The target is the CXXX repeat peptide modification system protein from Ruminiclostridium herbifermentans.

Target sequence: MKEFIGKVTEEEKNEMLNLHKKKMGLEELPSRLDSIGLSDITKNIVLEKIILESQKVKADVQAWWNRMFEKYNWKKEEGKACHINFETREIFFD

Starting nanobody, numbered sequentially along the chain: QVQLVESGGGLVQAGDSLRVSCAGSGFTFSSFAMGWFRQAPGKEREFVASITSSGRAYYADSVRGRFTISRDNAESMMYLQMNSLKPEDTAVYYCAADVDDSTPEPWIAVYLYWGQGTQVTVSS

Computed backbone of the complex, before any changes:
């Protein structure tokens, strides 16, 4: 099932935890915009900012994984998802 | 405007099969990674499966081997075939789309677009 690969530092874990929180927050925002009585123009402006920030978070998440694989010399496995346990700082493939 | 609409939910018995569908409009469907999520009462929404624009699939451990995700880009449709259903699969199932067509892996994706959901209920 899940395959333990390694462990990251507290600082590295905190970096990804911050990105994870941003990602979760951004994923909830578009539906919240629909429930507010904003004009179409204002909604489009806010949605544009949400999209841009989401693209930035996505890039930062990719960069974080790239740095971890390089630093710790982990071997990628095709078809397996990468996970972090934020309490234990452990990395898994599944 | 992006719209995702799920359909095909219903009440079935344990061990049955069911296929849910997601229709996408308002974007170039073939360019985006898509995913299925589910939320049971009193629980957080959880990842079920995802499929890249090129058709590569990822599954949560709890559904791997039982569920199959697929897409028909010409019809702007995504599907989830659910076999050997269990009572613990009971949930509202949501389809979702990634923010853009860049890195499509589900642990990297940011799902900005969501459907309203379709109820799947599996009785014992």
């Amino acid at each position: 099932m899940k395959e333990f690969i390694g462990k990251v530092t507290e600082e590295e874990k905190n970096e990804m935890l911050n990105l994870h929180k941003k990602k979760m927050g951004l994923e909830e925002l578009p539906s919240r915009l629909d429930s507010i009585g904003l004009s179409d123009i204002t909604k489009n402006i806010v949605l544009e900012k949400i999209i841009l920030e989401s693209q930035k978070v996505k890039a930062d998440v990719q960069a974080w994984w790239n740095r971890m694989f390089e630093k710790y010399n982990w071997k990628k496995e095709e078809g397996k998802a990468c996970h972090i346990n934020f309490e234990t700082r452990e990395i898994f493939f599944d | 405007q992006v719209q995702l609409v799920e359909s095909g939910g219903g009440l079935v018995q344990a061990g049955d099969s069911l296929r849910v569908s997601c229709a996408g409009s308002g974007f170039t469907f073939s360019s985006f990674a898509m995913g299925w999520f589910r939320q049971a009462p009193g629980k957080e929404r959880e990842f079920v499966a995802s499929i890249t624009s090129s058709g590569r699939a990822y599954y949560a451990d709890s559904v791997r081997g039982r569920f199959t995700i697929s897409r028909d880009n010409a019809e702007s449709m995504m599907y989830l075939q659910m076999n050997s259903l269990k009572p613990e699969d009971t949930a509202v199932y949501y389809c979702a789309a990634d923010v853009d067509d860049s890195t499509p892996e589900p642990w990297i994706a940011v799902y900005l677009y969501w459907g309203q959901g379709t109820q799947v209920t599996v009785s014992s």

All structures and binding effects described here are computed, not measured.

## Mutant 1

The nanobody receives Arg56→Asn/Thr103→Gln/Tyr111→His. Arg56, in CDR2, rests against the target's Gly79, while Thr103 and Tyr111, in CDR3, form backbone hydrogen bonds with its Lys58 and Glu27, respectively. The mutant heavily underperforms the starting design in silico. No reliable complex emerges, and the three changes cannot be separated.

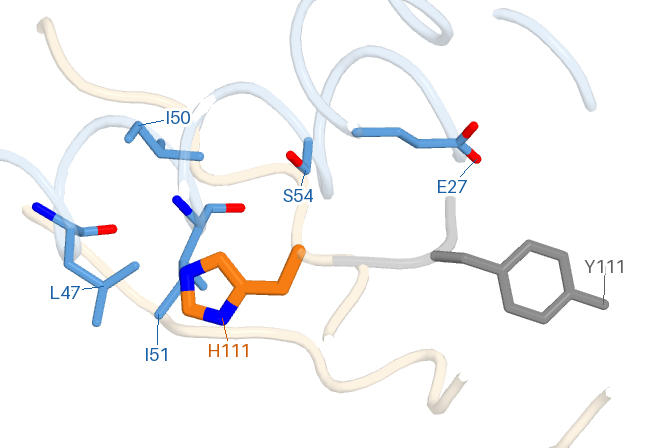
Tyr111→His overlaid on the earlier pose near target Glu27 and Ile51, with the old side chain gray, the new one orange and target residues blue. The close-ups each come from a single predicted structure, whose polar contacts are dashed; the text counts only contacts that most of the models share.

## Mutant 2

Tyr111→Arg replaces a residue that both lies against the target's Glu27 and hydrogen-bonds to it through the backbone. By the model, the mutant is far less likely to bind. Its placement is uncertain, suggesting that a positive charge near the glutamate cannot substitute for the tyrosine ring.

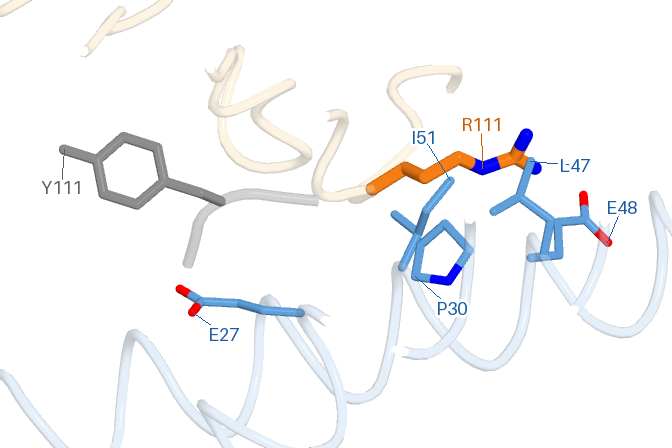
Tyr111→Arg overlaid on the earlier pose near target Glu27, Pro30 and Leu47.

## Mutant 3

Ala109→Tyr enlarges a CDR3 residue that makes a backbone hydrogen bond with the target's Lys23. The modelled interaction gets much weaker. Tyr109 only grazes target Lys23, Glu27 and Lys58, and the nanobody moves, pulling its Val99 away from target Ile51, Ser54 and Gln55. The ring is probably too bulky here.

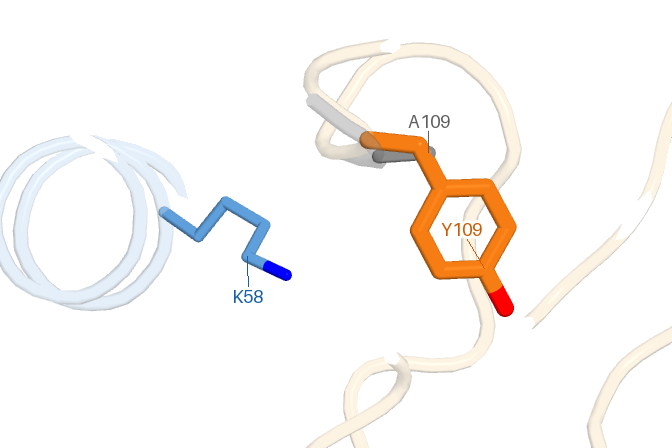
Ala109→Tyr beside target Lys58.

## Mutant 4

Thr103→Tyr/Leu112→Ser/Tyr113→Glu alters three CDR3 residues. Thr103 bonds through its backbone to the target's Lys58, Leu112 covers its Pro30, Ile50, Ile51 and Ser54, and Tyr113 brushes its Ile51. The mutant is predicted to bind far more weakly. It finds no dependable orientation. Polar side chains may suit this largely hydrophobic patch poorly, though no change is isolated.

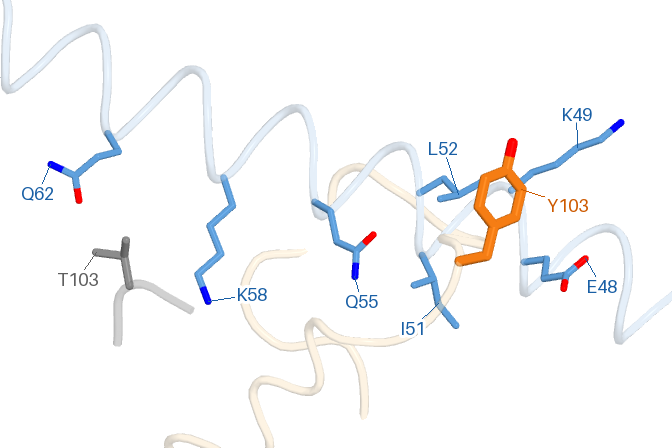
Thr103→Tyr overlaid on the earlier pose near target Gln55, Lys58 and Gln62.

## Mutant 5

Tyr111→Leu puts an aliphatic side chain where the ring meets the target's Glu27. In silico, it underperforms by a wide margin, with no well-defined complex. Since neither arginine nor leucine replaces it, tyrosine's particular shape and chemistry appear to matter.

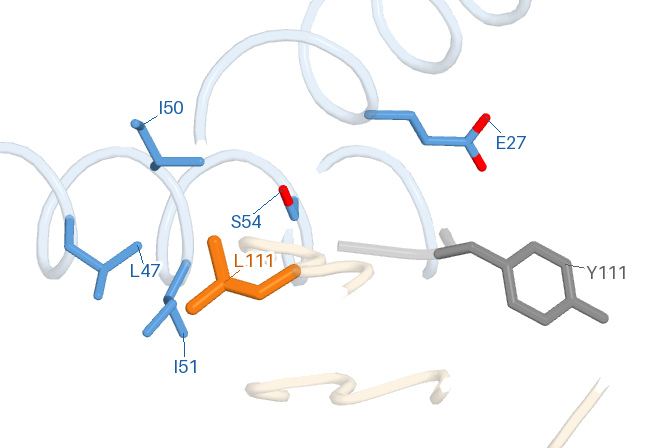
Tyr111→Leu overlaid on the earlier pose near target Glu27, Ile50 and Ile51.

## Mutant 6

Val110→Phe enlarges a CDR3 residue seated among the target's helical residues Lys23, Ser54 and Lys58. Much weaker binding is predicted. Phe110 additionally reaches target Leu26, Glu27 and Val57, but the nanobody is displaced, and its Asp100, Thr103 and Tyr111 lose their hydrogen bonds to the target. The ring seems to gain contact at its neighbors' expense.

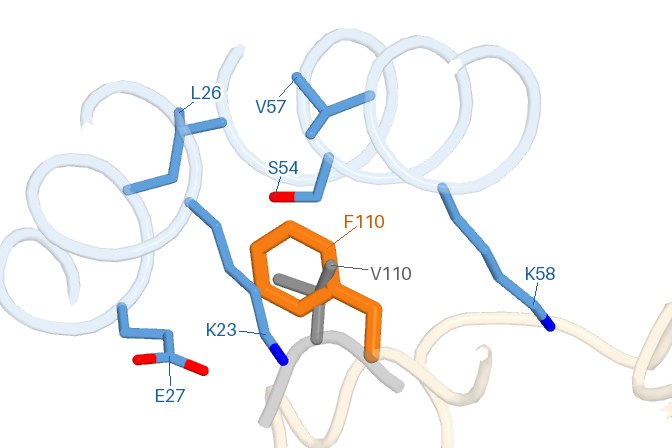
Val110→Phe among target Lys23, Leu26, Ser54, Val57 and Lys58.

## Mutant 7

The next mutant carries Thr103→Val/Trp107→Ser/Ala109→Met. Thr103 and Ala109 make backbone hydrogen bonds with the target's Lys58 and Lys23, and Trp107, also in CDR3, spans its Trp65, Lys80, Ala81 and Cys82. Binding becomes far less likely, by the model, which cannot place the nanobody reliably. Losing the broad indole surface is a plausible but unproven cause.

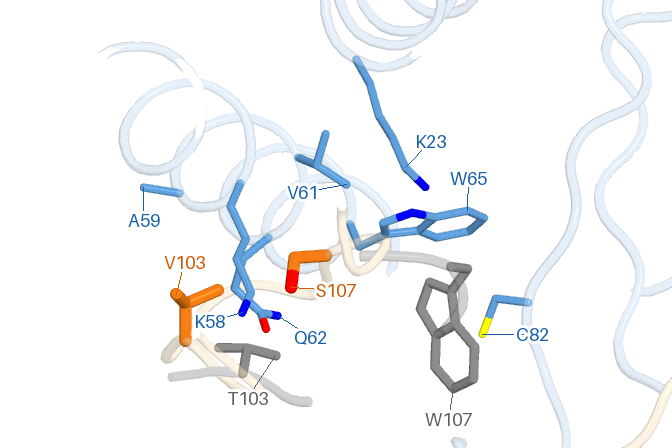
Trp107→Ser and Thr103→Val overlaid on the earlier pose near target Lys58, Gln62, Trp65 and Cys82.

## Mutant 8

Ala109→Val/Val110→Ile/Leu112→Ile reshapes three aliphatic residues. Ala109 bonds to the target's Lys23, Val110 touches its Lys23, Ser54 and Lys58, and Leu112 covers its Pro30, Ile50, Ile51 and Ser54. The mutant outperforms the starting design in silico and becomes the current lead, with all three changes carried forward.

Val109 keeps the backbone bond, Ile110 extends to target Leu26, Glu27 and Val57, and Ile112 settles against target Leu26 and Ile50. The nanobody's Trp107 gains a hydrogen bond to the backbone of target Lys80, while its Thr103 trades the bond to target Lys58 for simple contact. Compact branched side chains may fit the helical surface better, but none can be credited alone.

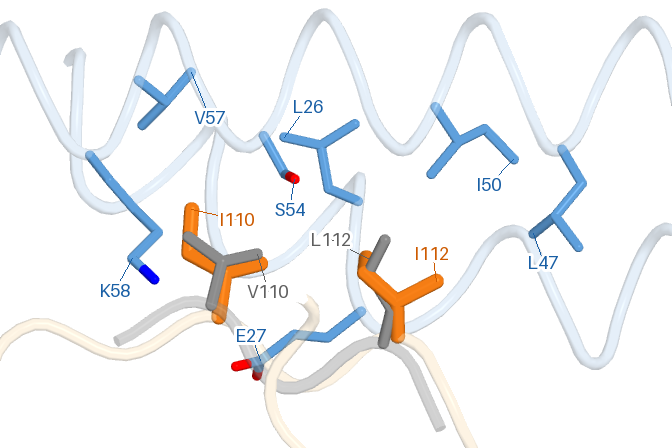
Val110→Ile and Leu112→Ile among target Leu26, Ile50, Ser54, Val57 and Lys58.

## Mutant 9

Asp98→Gln/Pro104→Asn/Glu105→His falls within CDR3. Asp98 and Glu105 form salt bridges with the target's Lys58 and Lys76, respectively, and Pro104 and Glu105 touch its Gln62. The modelled interaction is far weaker than the current lead's. No clear binding mode remains, perhaps because acidic partners for the lysines and a loop-stiffening proline disappear together.

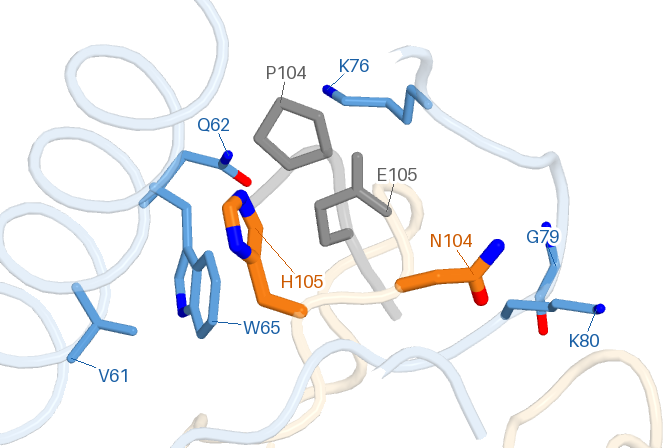
Glu105→His and Pro104→Asn overlaid on the earlier pose near target Gln62, Trp65 and Lys76.

## Mutant 10

Tyr113→Leu replaces a residue in only light contact with the target's Ile51. The mutant is predicted to bind more weakly than the current lead. Leu113 skims target Leu47. The nanobody's Val2, Phe32 and Val99 gain contacts, but its Arg45 and Arg56 lose hydrogen bonds to the backbone of target Glu27 and Gly79. These scattered effects suggest that tyrosine helps position the binder.

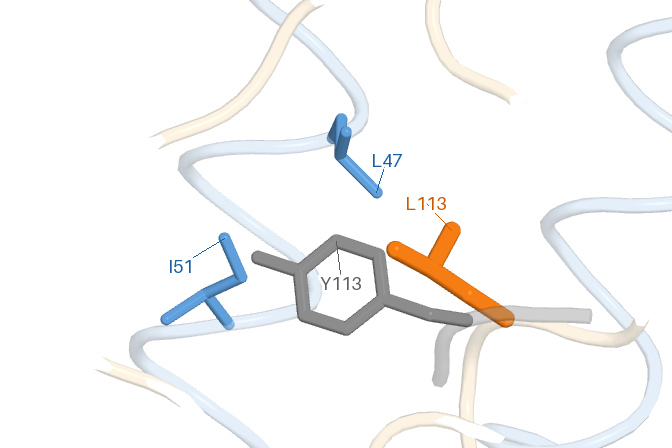
Tyr113→Leu beside target Leu47 and Ile51.

## Mutant 11

In Asp98→Leu/Asp101→Gly/Ile112→Val, the original Asp98 pairs with the target's Lys58, Asp101 has no lasting target contact, and Ile112 meets target Leu26 and Ile50. This combination greatly underperforms the current lead in silico. The complex is poorly defined; the missing salt bridge or glycine's added flexibility could contribute.

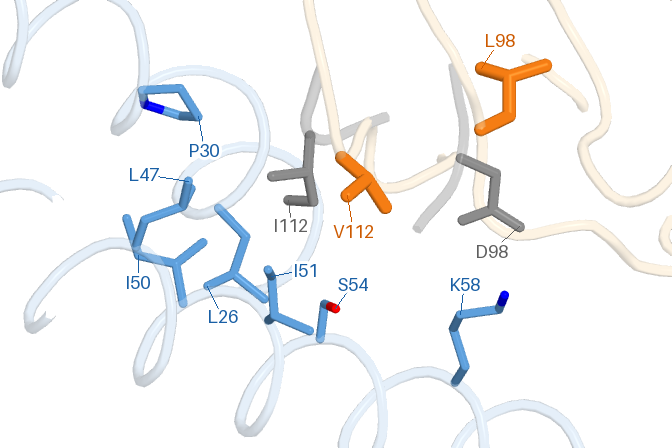
Ile112→Val and Asp98→Leu overlaid on the earlier pose near target Leu26, Ile50 and Lys58.

## Mutant 12

Pro104→Asp/Trp107→Ile/Ile108→Arg alters the middle of CDR3. Pro104 touches the target's Gln62, Trp107 engages its Trp65, Lys80, Ala81 and Cys82, and Ile108 lies along its Lys58, Val61 and Gln62. The modelled interaction weakens sharply. Asp104 has no stable partner, Ile107 retains only target Trp65, and Arg108 only target Gln62. The nanobody reorients, and its Arg56 loses bonds to target Gly79 and Asp94. Together, the changes probably remove too much hydrophobic contact.

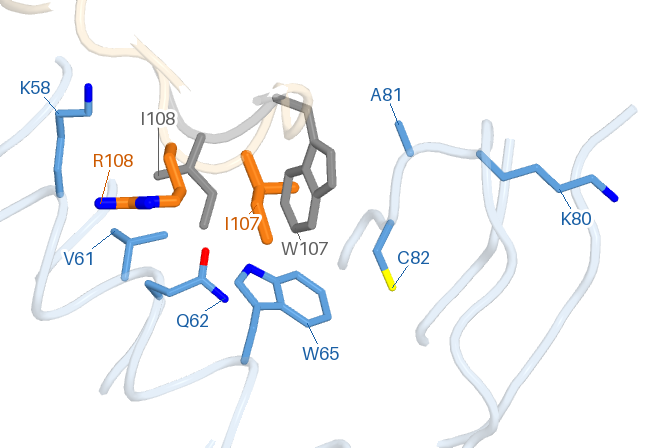
Trp107→Ile and Ile108→Arg near target Lys58, Val61, Gln62, Trp65 and Cys82.

## Mutant 13

Thr103→Ile makes a residue resting on the target's Lys58 larger and nonpolar. The model rates binding as much less likely and gives no trustworthy placement. Threonine's small size or hydroxyl may support the loop, although its contacts do not establish why it matters.

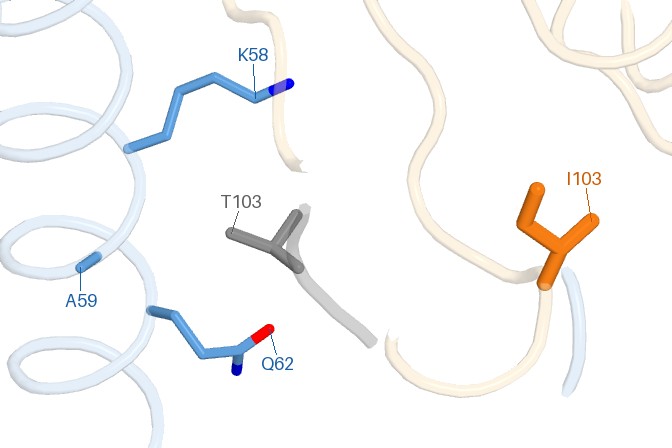
Thr103→Ile overlaid on the earlier pose near target Lys58, Ala59 and Gln62.

## Mutant 14

Tyr113→Phe removes the hydroxyl from the ring that brushes the target's Ile51. Predicted binding is far weaker, with no settled orientation. Leucine also lacks this group, which hints at a role for it, but the contacts do not explain so large an effect.

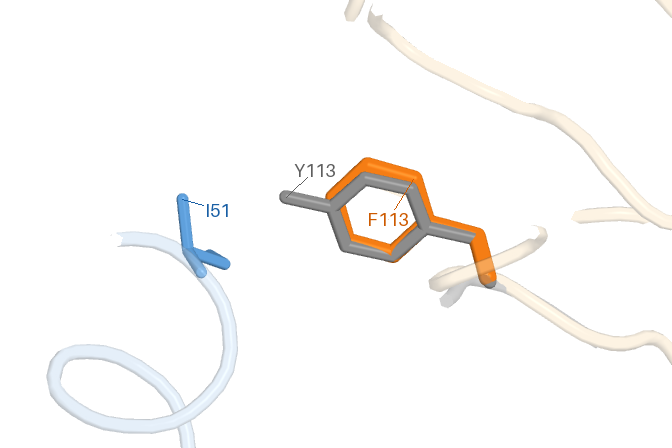
Tyr113→Phe overlaid on the earlier pose beside target Ile51.

## Mutant 15

Ile112→Phe introduces a ring where isoleucine contacts the target's Leu26 and Ile50. The mutant severely underperforms the current lead in silico. No credible complex forms, possibly because the space between these helical residues is too tight for an aromatic group.

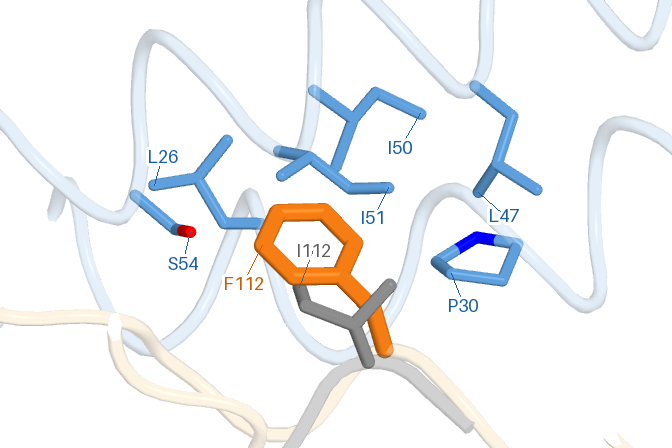
Ile112→Phe overlaid on the earlier pose near target Leu26, Pro30 and Ile50.

## Mutant 16

Ile112→Val shortens the same side chain, which faces the target's Leu26 and Ile50, by one carbon. This mutant is predicted to bind more tightly and becomes the current lead. Val112 makes only light contact with target Pro30, Ile50, Ile51 and Ser54, so the gain may reflect relieved crowding. The result also points to the aspartate changes as the likely liability in mutant 11.

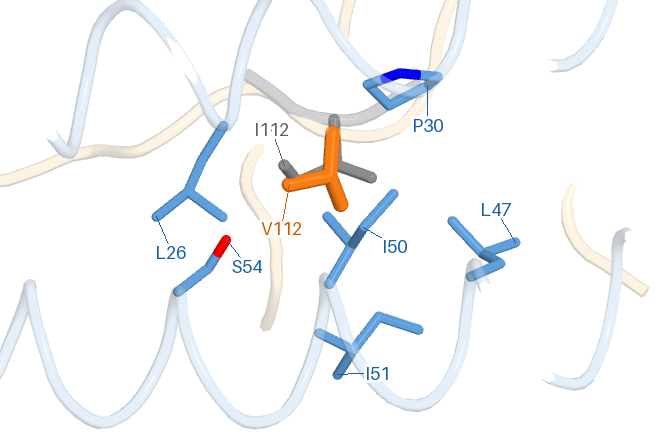
Ile112→Val among target Pro30, Ile50, Ile51 and Ser54.

## Mutant 17

Asp100→Val replaces a CDR3 residue that hydrogen-bonds to the target's Gln55 and forms a salt bridge with its Lys58. By the model, binding is far less likely than for the current lead. The nanobody cannot be positioned with confidence, presumably because valine can supply neither polar interaction.

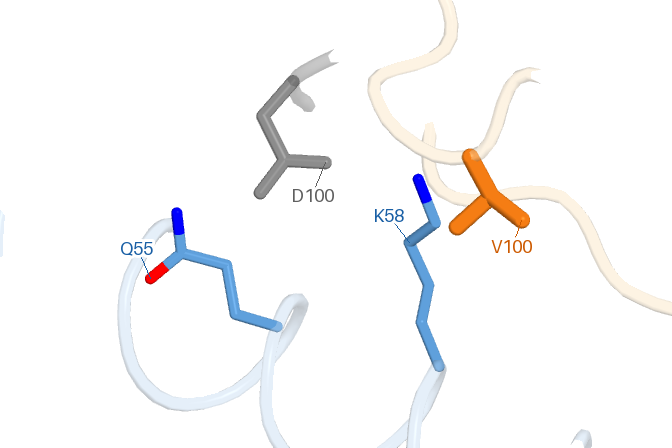
Asp100→Val overlaid on the earlier pose beside target Gln55 and Lys58.

## Mutant 18

Asp98→Asn/Ile110→Val/Val112→Phe combines a charge removal with two size changes. Asp98 pairs with the target's Lys58, Ile110 contacts its Lys23, Glu27, Ser54, Val57 and Lys58, and Val112 lightly meets the patch around its Ile50. The modelled interaction becomes much weaker, and the binding mode is unresolved. Phe112 is already unfavorable alone in mutant 15, so the other changes cannot be judged here.

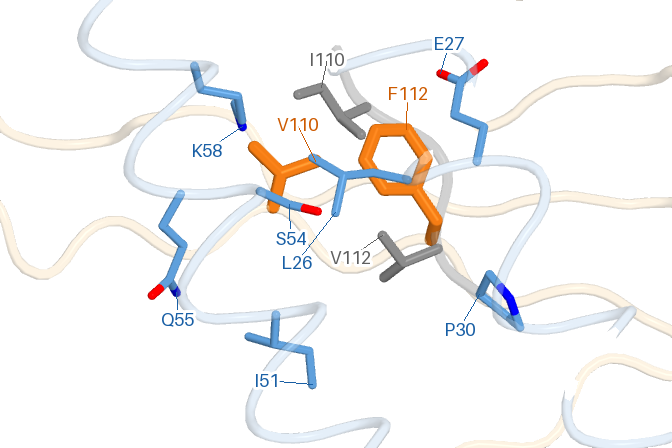
Ile110→Val and Val112→Phe overlaid on the earlier pose near target Leu26, Pro30, Ser54 and Lys58.

## Mutant 19

Ile110→Phe places a ring in the site lined by the target's Lys23, Glu27, Ser54, Val57 and Lys58. The mutant underperforms the current lead in silico. Phe110 gains target Val61 but gives up Glu27. The nanobody's Trp107 loses its bond to target Lys80, and its Asp100 and Trp114 lose close contact with target Gln55 and Glu27. As in mutant 6, the ring appears to disturb the surrounding fit.

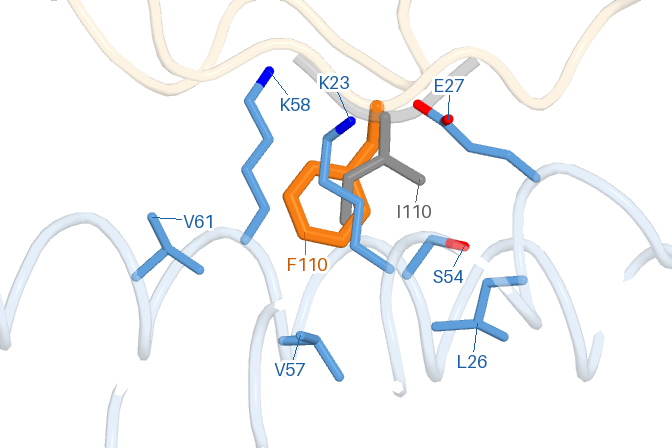
Ile110→Phe among target Lys23, Ser54, Val57, Lys58 and Val61.

## Overall best design

Mutant 16 is the best design, carrying Ala109→Val/Val110→Ile/Leu112→Val relative to the start. It is predicted to bind far more tightly than the starting nanobody, and its interface is modelled with confidence.

Final sequence: QVQLVESGGGLVQAGDSLRVSCAGSGFTFSSFAMGWFRQAPGKEREFVASITSSGRAYYADSVRGRFTISRDNAESMMYLQMNSLKPEDTAVYYCAADVDDSTPEPWIVIYVYWGQGTQVTVSS

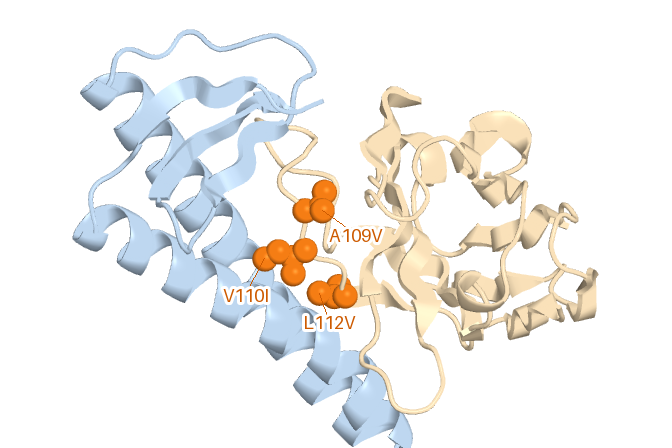
The whole final complex, with the target pale blue, the binder pale orange and side chains that differ from the start as orange spheres.

## What the predictions favor

CDR3 carries most of the interface, and the predictions favor compact branched side chains against the target's helices. These are valine at nanobody position 109, isoleucine at 110 near target Val57 and Lys58, and valine at 112 near target Ile50. Only the last is supported as an improvement on its own. Aromatic rings are disfavored at all three positions, even when they add contacts.

The predictions also favor acidic partners for the target's lysines: Asp100 and probably Asp98 for Lys58, and probably Glu105 for Lys76. Trp107 and Ile108 supply hydrophobic contact around target Trp65 and Val61, though they are changed only in combinations. Framework Arg45 and Trp114 hold the region around target Glu27, while CDR2 Arg56 and Tyr58 bond to the backbone of target Gly79.

Thr103, Tyr111 and Tyr113 are best retained, since every single replacement tried there weakens predicted binding. Overall, the model favors small adjustments to aliphatic fit and disfavors added bulk or the loss of the charge pairs at target Lys58.